Shaping a nanobody against a DsbD N-terminal domain

A cysteine sits in a loop of our target, just ahead of a leucine and two prolines, in a site that mixes hydrophobic and charged side chains. The target is a Bacteroidota protein containing the N-terminal domain of the thiol:disulfide interchange protein DsbD.

Here is the target: MALNAQLINPVSWTFSAKKLGTNTYEIHMTATIQDGWHLYSQNQPEDAIAIPTTFTINPNPLIKLNGKVKEKGKLEKFIDKTLDLSANQYSDKVEFMQVVNLKGKAKTNFSGSVEYQTCDNKKCLPPKTVNFNVALN

And here is the starting nanobody: QVQLQESGGGLVQAGGSLRLSCAASGNEFILYRTGWYRQAPGKEREFVAAINIYEYIHYADSVKGRFTISRDNAKNTVYLQMNSLKPEDTAVYYCASNIPIYWGQGTQVTVSS

Modelled complex:
């Protein structure tokens, strides 16, 4: 839909937690991407100028982050030799996953934001930020 | 629709300098990724330099150390400062923005020996 005053929104996010064991959760931050659009990996080639997806996780003294945010999806290595561009990107669906350990038994929340940019073959949208707040316990 | 306008080309002696500008116009569209490309007579278009909105920069090896790309977000403009120019830099210089690619009309740079 080509509307001047409205944002095109080709990405739907869901945020959830999966319990892996005692005091251990895997946070799933999943992007579902409309056909014809793509989202960029957190990890870009050295000279890439694509805007990577970036997570900002709010500090929480009850939560310890275990490792980095991981990606699960069909990674596409985009190359355009005419423009000397390369980028790591996803279509259809990508899951970003953070393992966390709880320090204690109280209920708490895993929260933060994700900044991302989406493009199709013709245009890029402005980078957007989505906030998330996932309950644990 | 985004429109790109190059300016700043011209004739210069070897060793001289020129500053090219690429100004974007149109609605609210911002130069998220902007690059400079050049095409000499009888050659394929080649990449020169690119910059994104967060000022990540990439240069072609042939221009590193001589050319500097920069941006002015308030003016929605990207610049290419070309120093120590050589006859081999003679070309039509184009700016291009984003994916999809919007191209300017080009500005001629001629470097005489």
């Amino acid at each position: 839909m080509a509307l001047n005053a409205q944002l095109i929104n080709p990405v739907s996010w869901t945020f959830s937690a999966k319990k892996l064991g005692t005091n251990t959760y895997e946070i799933h931050m999943t992007a579902t991407i409309q056909d014809g659009w793509h989202l960029y990996s957190q990890n870009q080639p050295e000279d890439a100028i694509a805007i990577p997806t970036t997570f900002t996780i709010n500090p929480n003294p009850l939560i310890k982050l275990n490792g980095k945010v991981k990606e699960k999806g069909k990674l596409e290595k985009f190359i355009d030799k005419t423009l000397d561009l390369s980028a790591n990107q996803y279509s259809d669906k990508v899951e970003f996953m953070q393992v966390v350990n709880l320090k204690g038994k109280a209920k708490t929340n895993f929260s933060g934001s994700v900044e991302y940019q989406t493009c199709d073959n013709k245009k890029c949208l402005p980078p957007k930020t989505v906030n998330f707040n996932v309950a644990l316990n | 629709q985004v429109q790109l306008q190059e300016s700043g080309g011209g004739l210069v002696q070897a060793g001289g300098s020129l500053r090219l500008s690429c100004a974007a116009s149109g609605n609210e569209f911002i130069l998220y990724r902007t690059g400079w490309y050049r095409q000499a007579p009888g050659k394929e278009r080649e990449f020169v330099a690119a910059i994104n909105i967060y000022e990540y920069i990439h240069y072609a090896d042939s221009v590193k150390g001589r050319f500097t790309i920069s941006r002015d977000n308030a003016k929605n403009t990207v610049y290419l400062q070309m120093n120590s120019l050589k006859p081999e830099d003679t070309a039509v210089y184009y700016c291009a923005s984003n994916i999809p690619i919007y191209w300017g009309q080009g500005t001629q740079v001629t470097v005489s020996s």

All the structures and outcomes that follow are computed, with each design judged at its predicted interface rather than measured. Numbering is sequential along each chain, with no antibody scheme. Mutated residues always belong to the binder and the partners they touch to the target, and each round builds on the current lead, the best design so far.

Round one makes Tyr54→Lys/His58→Lys in CDR2. Tyr54 rests on the target's Ile51 and hydrogen-bonds to Glu115, while His58 lies against Asp47 and hydrogen-bonds to Asp84. The pair is predicted to boost binding and becomes the current lead. Lys54 forms a salt bridge with Glu115, Lys58 bridges both aspartates, and the binder's Tyr56 settles onto Ile49. Positive charge plausibly suits these acidic partners, though that does not show the salt bridges are needed.

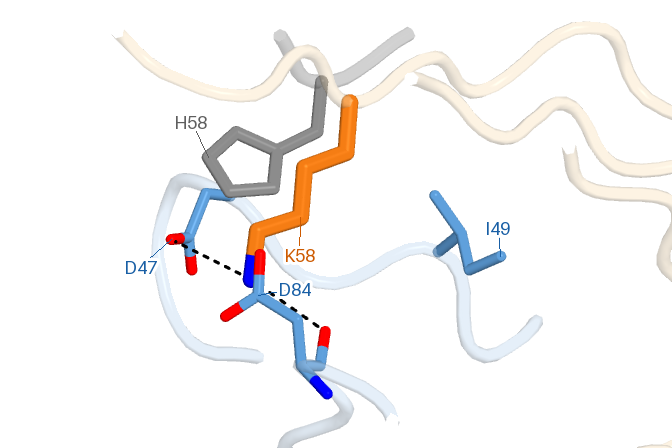
His58→Lys is shown with the old side chain in gray, the new one in orange, and target Asp47, Ile49 and Asp84 in blue. The close-ups each come from a single predicted structure, whose polar contacts are dashed; the description keeps to bonds found in a majority of the models.

Round two tries Tyr56→Pro, replacing a ring that leans on the target's Ile49 and Pro52. This is predicted to diminish binding sharply, and we set it aside. No reliable bound arrangement emerges, perhaps because proline restricts the backbone and distorts CDR2.

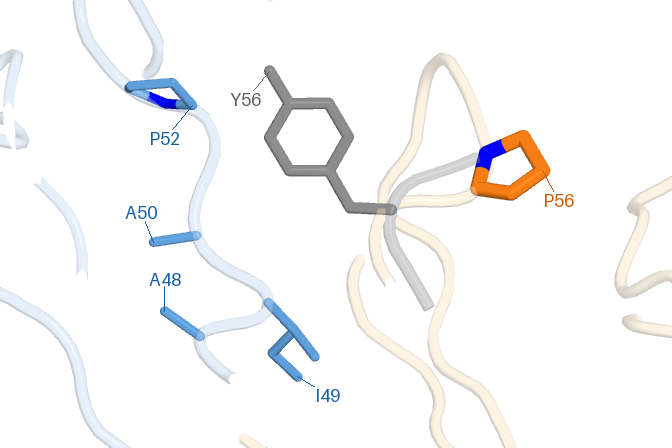
Tyr56→Pro is shown beside target Ala48, Ile49, Ala50 and Pro52.

Round three combines Lys58→Asn/Asn98→Leu. Lys58 holds the two target aspartates, while Asn98 in CDR3 only grazes Lys122, Lys123 and Cys124. Predicted binding diminishes, so the lead stands. The nanobody cannot be placed with confidence, and we cannot assign the loss to either mutation.

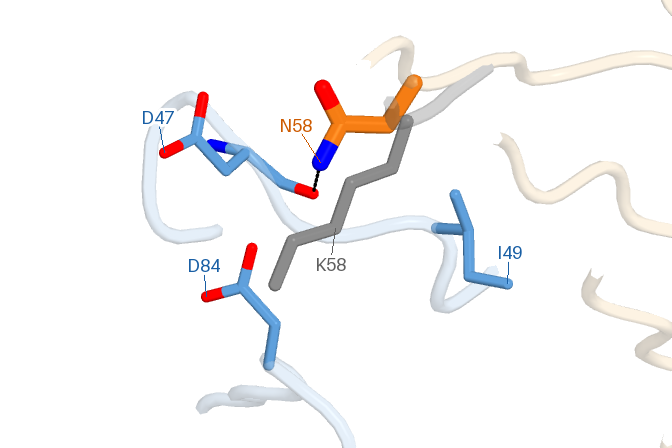
Lys58→Asn appears with target Asp47, Ile49 and Asp84.

Round four brings Tyr32→Phe/Asn52→Pro. Tyr32 in CDR1 lies across the target's Leu125, Pro126 and Pro127, and Asn52 in CDR2 hydrogen-bonds to the backbone of Ile49. The pair is predicted to diminish binding greatly and is dropped. There is no dependable complex to inspect. Proline cannot donate that hydrogen bond, which is one possible cause, but the missing tyrosine hydroxyl could also matter.

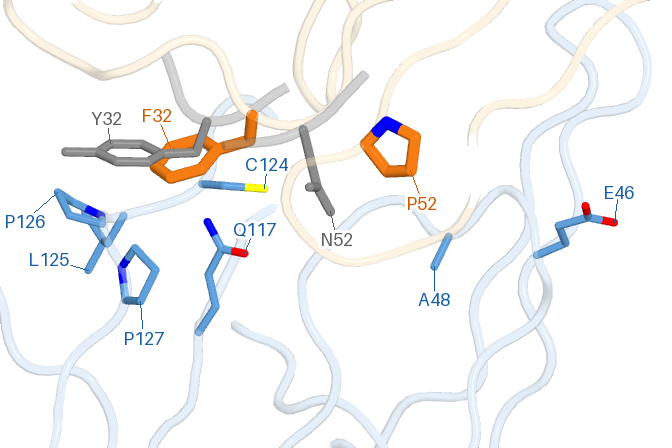
Tyr32→Phe/Asn52→Pro is drawn among target residues including Ala48, Leu125, Pro126 and Pro127.

In round five we have Arg33→Tyr/Pro100→Ser. Arg33 in CDR1 sits against the target's Ile49 and Leu85, and Pro100 in CDR3 against Leu83. The prediction is a boost in binding, and both mutations go forward. The new residues keep the same partners, while target Pro127 passes from the binder's Tyr32 to its Ile53. An aromatic ring may suit these hydrophobic neighbors better than a charged arginine, although serine's share is unknown.

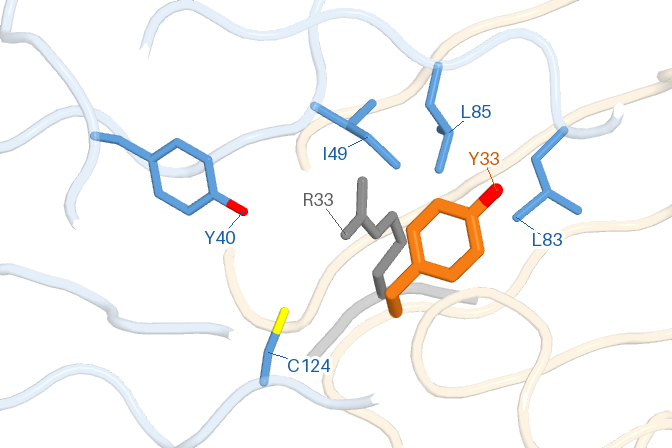
Arg33→Tyr is shown with target Tyr40, Ile49, Leu83, Leu85 and Cys124.

Round six tests Asn52→Met/Ile101→His. Asn52 still bonds to the Ile49 backbone, and Ile101 in CDR3 touches the target's Lys122. Binding is predicted to diminish steeply, and the lead is unchanged. The model finds no convincing placement. Methionine's side chain cannot replace the amide's hydrogen bond, which may contribute, though the histidine is not ruled out.

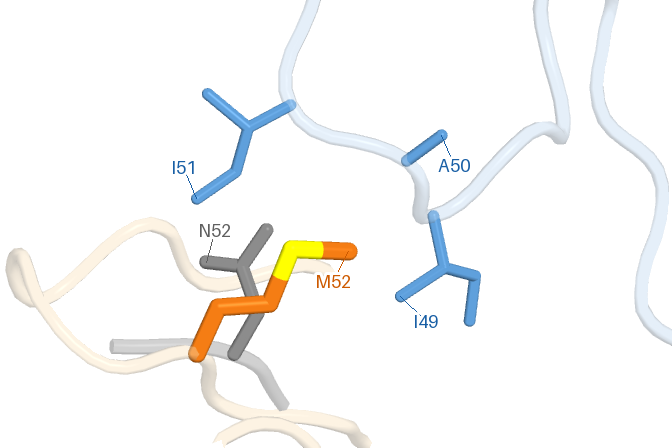
Asn52→Met appears beside target Ile49, Ala50 and Ile51.

Round seven makes Asn52→Lys/Ser100→Asn, changing that same asparagine and a serine resting on the target's Leu83. This too is predicted to diminish binding severely and is discarded. Again the bound position is uncertain. Three different replacements of Asn52 now accompany large losses, suggesting that a short amide fits this stretch of backbone, although none comes alone.

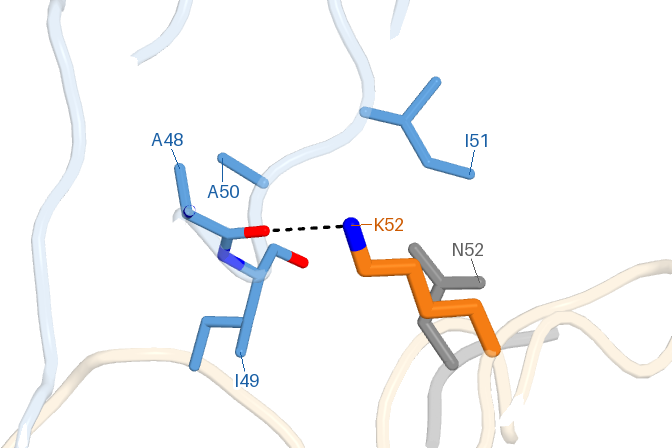
Asn52→Lys is drawn with target Ala48, Ile49, Ala50 and Ile51.

Round eight takes Asn98→Leu by itself, where the asparagine only brushes the target's Lys122 and Lys123. It is predicted to boost binding and joins the current lead. Leu98 reaches Leu85, and the nanobody shifts. Its Tyr32 regains Pro127, and its Tyr33 trades Leu85 for Ala50 and a hydrogen bond to the Ile51 backbone, while its Ile53 and Ser100 release Pro127 and Leu83. Hydrophobic packing probably seats the binder better. The same leucine was part of a losing pair in round three, so context appears to matter.

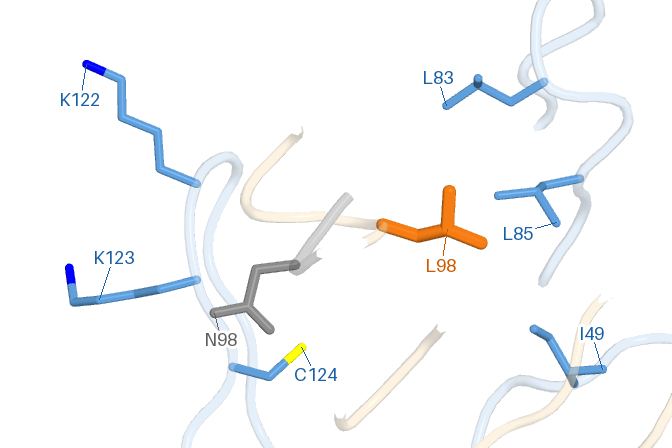
Asn98→Leu is shown among target residues including Leu83, Leu85, Lys122 and Lys123.

Round nine turns to Tyr56→Lys/Ile57→Thr in CDR2. Tyr56 lies on the target's Ile49 and Pro52, and Ile57 scarcely reaches Asp47 and Ile49. Together the mutations boost predicted binding, and we keep both. Lys56 stays against Ile49 and hydrogen-bonds to the backbones of Glu46 and Ala48, while Thr57 just skims Ile49. Lysine's carbon chain may preserve packing as its amine reaches backbone carbonyls, but its effect is not separated from threonine's.

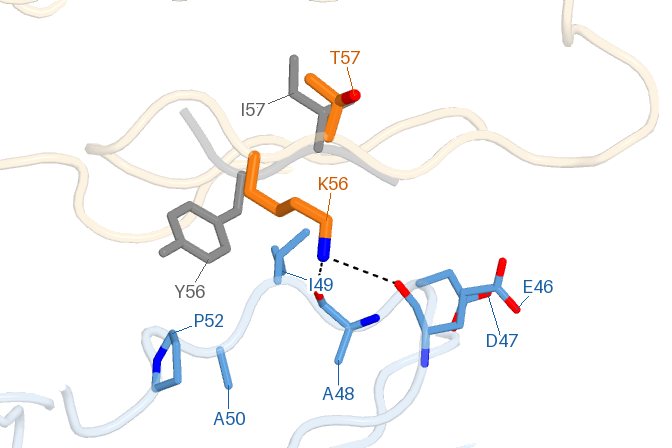
Tyr56→Lys/Ile57→Thr appears with target Glu46 through Ala50 and Pro52.

Round ten pairs Tyr32→Leu/Ile101→Val. Tyr32 covers the target's Leu125, Pro126 and Pro127, and Ile101 now touches Leu83. The result is predicted to diminish binding strongly, so neither is kept. Leu32 contacts only Cys124 and Val101 has no stable partner, though the binder's Ile53 picks up Pro127. Flat aromatic rings stack well on prolines, so losing the ring is the likelier cause.

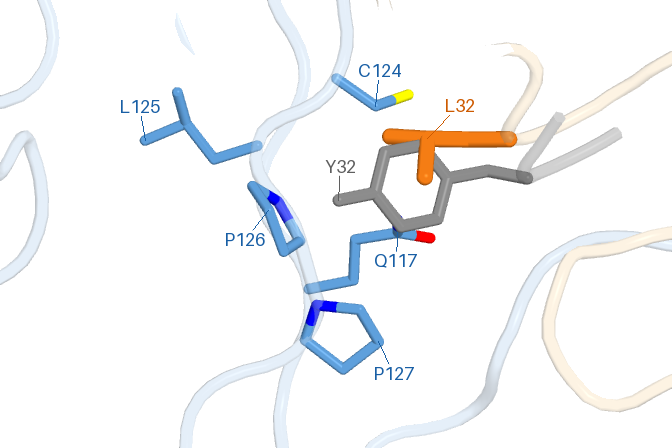
Tyr32→Leu is drawn with target Gln117, Cys124, Leu125, Pro126 and Pro127.

Round eleven makes Lys54→Tyr/Lys58→Asn, replacing the lysines that form salt bridges with the target's Glu115, Asp47 and Asp84. Predicted binding is essentially unchanged, and the lead keeps its lysines. Tyr54 touches Ile51 and hydrogen-bonds to Glu115, and Asn58 hydrogen-bonds to the Asp47 backbone. Neutral polar contacts seem able to stand in here, perhaps because salt bridges must pay to shed water.

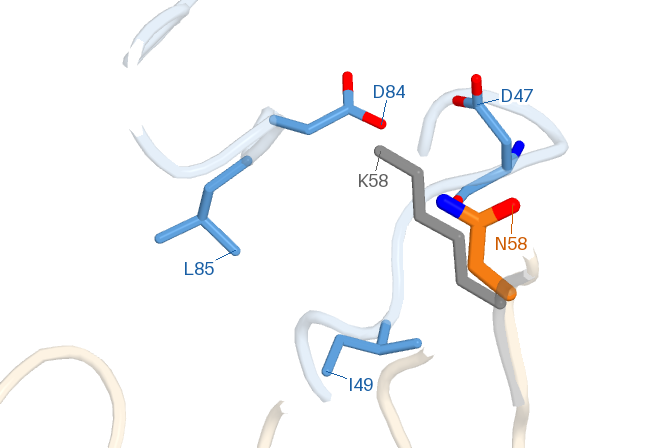
Lys58→Asn is shown beside target Asp47, Ile49, Asp84 and Leu85.

Round twelve tries Glu28→Pro in CDR1, where the glutamate has no lasting contact with the target. It is predicted to diminish binding heavily and is left behind. Pro28 has no steady partner either, and the binder's Phe29 gains a contact with Pro126. The contacts do not explain the loss, though proline may alter the loop's shape.

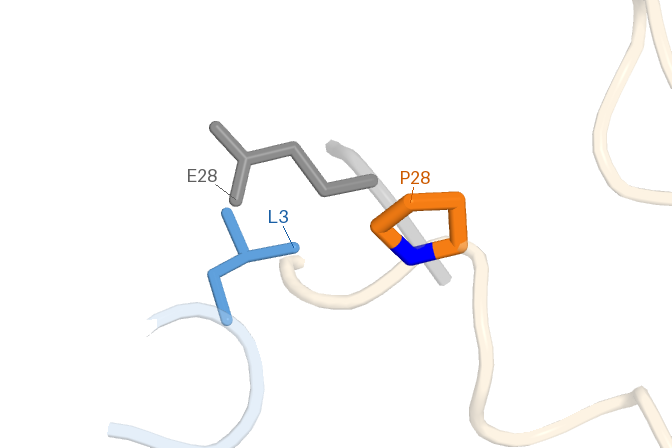
Glu28→Pro appears with target Leu3.

Round thirteen makes Tyr33→Leu. By now Tyr33 nestles among the target's Ile49, Ala50, Ile51, Gln117 and Cys124, hydrogen-bonding to Gln117 and the Ile51 backbone. Predicted binding diminishes by a wide margin, and the tyrosine stays. Leu33 retains only Ile49. Hydrophobicity alone seems insufficient in a spot where tyrosine supplies both a broad ring and hydrogen bonds.

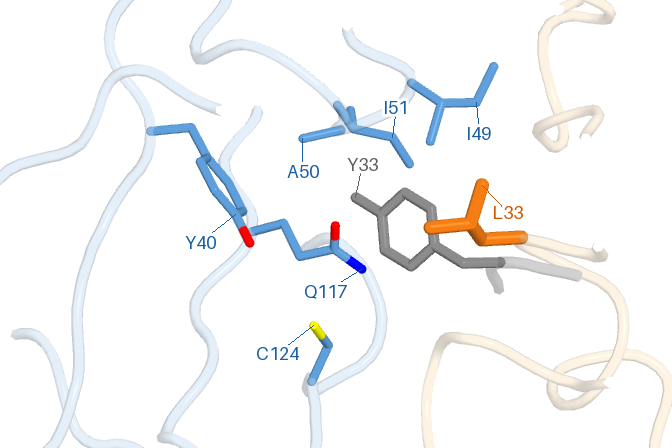
Tyr33→Leu is drawn with target Tyr40, Ile49, Ala50, Ile51, Gln117 and Cys124.

Round fourteen tests Lys58→Arg/Ser100→Ile. Lys58 bridges the target's Asp47 and Asp84, and Ser100 now hydrogen-bonds to the backbone of Lys122. The pair is predicted to diminish binding and is not retained. Arg58 keeps only the Asp84 salt bridge, and Ile100 lies against Lys122 and Lys123 without the hydrogen bond. The binder's Lys56 and Ile99 also lose touch with Ile49 and Lys123, respectively. Since round eleven tolerates losing salt bridges, added bulk disturbing the neighbors may be the better explanation.

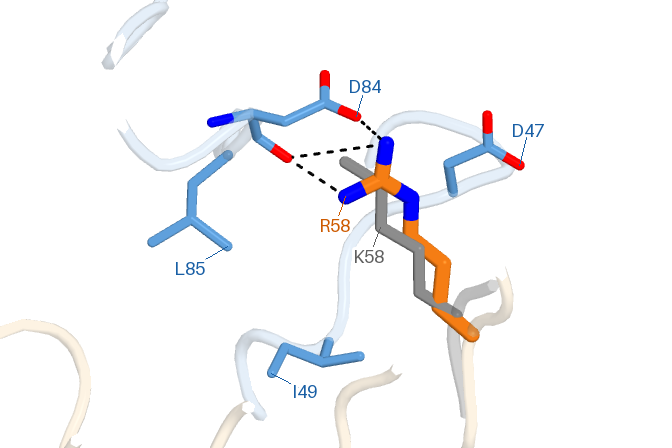
Lys58→Arg is shown with target Asp47, Ile49, Asp84 and Leu85.

Round fifteen makes Ile101→Gly, removing a side chain that rests on the target's Leu83. This is predicted to boost binding and gives a new lead. Gly101 has no persistent partner, and the binder's Ser100 loses its bond to Lys122. The contacts offer no reason for the gain, but glycine might let CDR3 relax.

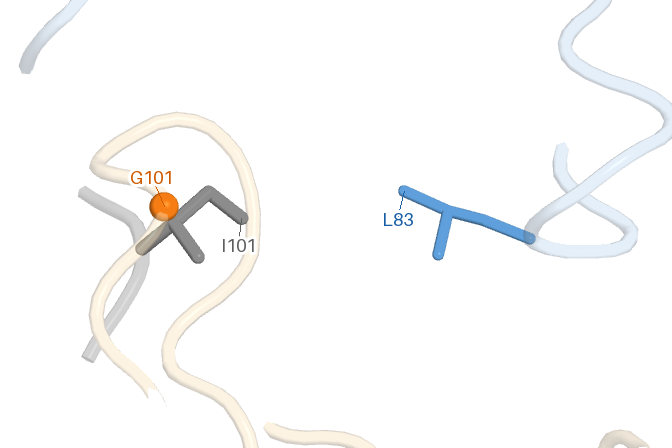
Ile101→Gly appears beside target Leu83.

Round sixteen combines Tyr32→Met/Asn52→Met. Tyr32 spans the target's Cys124 through Pro127, while Asn52 bonds to the Ile49 backbone and touches Ile51. Binding is predicted to diminish drastically, and the current lead holds. No trustworthy complex results. Losing the ring, the amide or both could be responsible, in keeping with the earlier rounds.

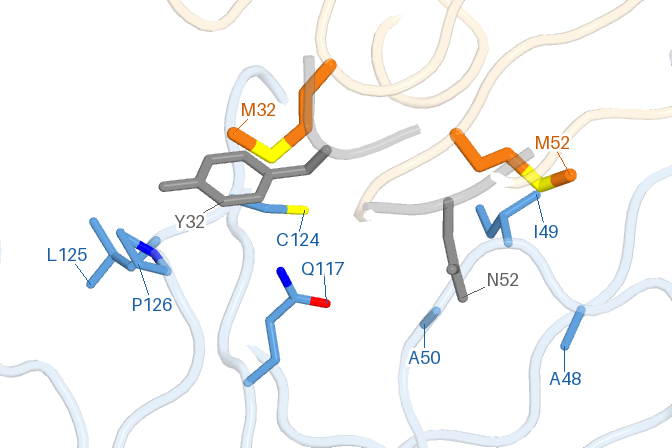
Tyr32→Met/Asn52→Met is drawn among target residues including Ile49, Ala50, Cys124, Leu125 and Pro126.

The best design is therefore the lead from round fifteen, carrying Arg33→Tyr/Tyr54→Lys/Tyr56→Lys/Ile57→Thr/His58→Lys/Asn98→Leu/Pro100→Ser/Ile101→Gly. It is predicted to bind far better than the start, and its interface is modelled with confidence.

Here is its sequence: QVQLQESGGGLVQAGGSLRLSCAASGNEFILYYTGWYRQAPGKEREFVAAINIKEKTKYADSVKGRFTISRDNAKNTVYLQMNSLKPEDTAVYYCASLISGYWGQGTQVTVSS

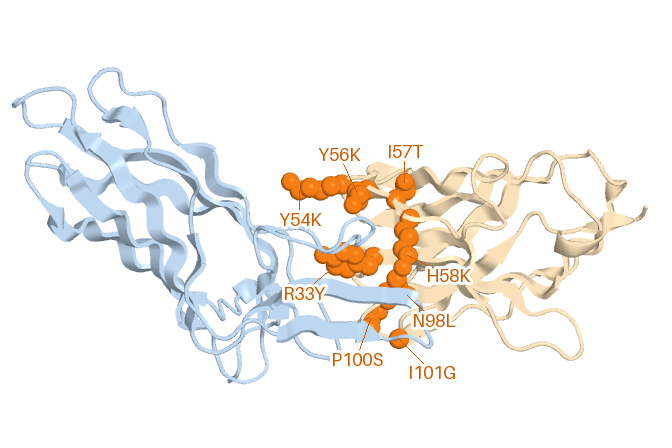
The whole final complex shows the target in pale blue and the binder in pale orange, with side chains that differ from the start as orange spheres.

So what does this target want? The predictions favor two tyrosines in the binder's CDR1, with Tyr32 across the target's Cys124 to Pro127 and Tyr33 packing and hydrogen-bonding between Ile51 and Gln117. In CDR2 they favor the short amide of Asn52 at the Ile49 backbone, and Lys56, alongside Thr57, reaching the same target loop. Binder positions 54 and 58 suit polar partners for Glu115, Asp47 and Asp84, with two lysines and a tyrosine–asparagine pair faring about equally.

In CDR3 the predictions favor hydrophobic Leu98 against the target's Leu85, and glycine at position 101. The binder's Ile99 on Lys122 to Cys124, its framework Tyr37 and Trp103 on Leu83, and its Phe47 on Asp84 complete the interface, though none is tested by mutation. The predictions argue against proline at binder positions 28 and 56, against trading either CDR1 tyrosine for an aliphatic side chain, and against enlarging positions 58 and 100 together. They also disfavor replacing Asn52, although the evidence there, as for Tyr32, comes only from paired mutations.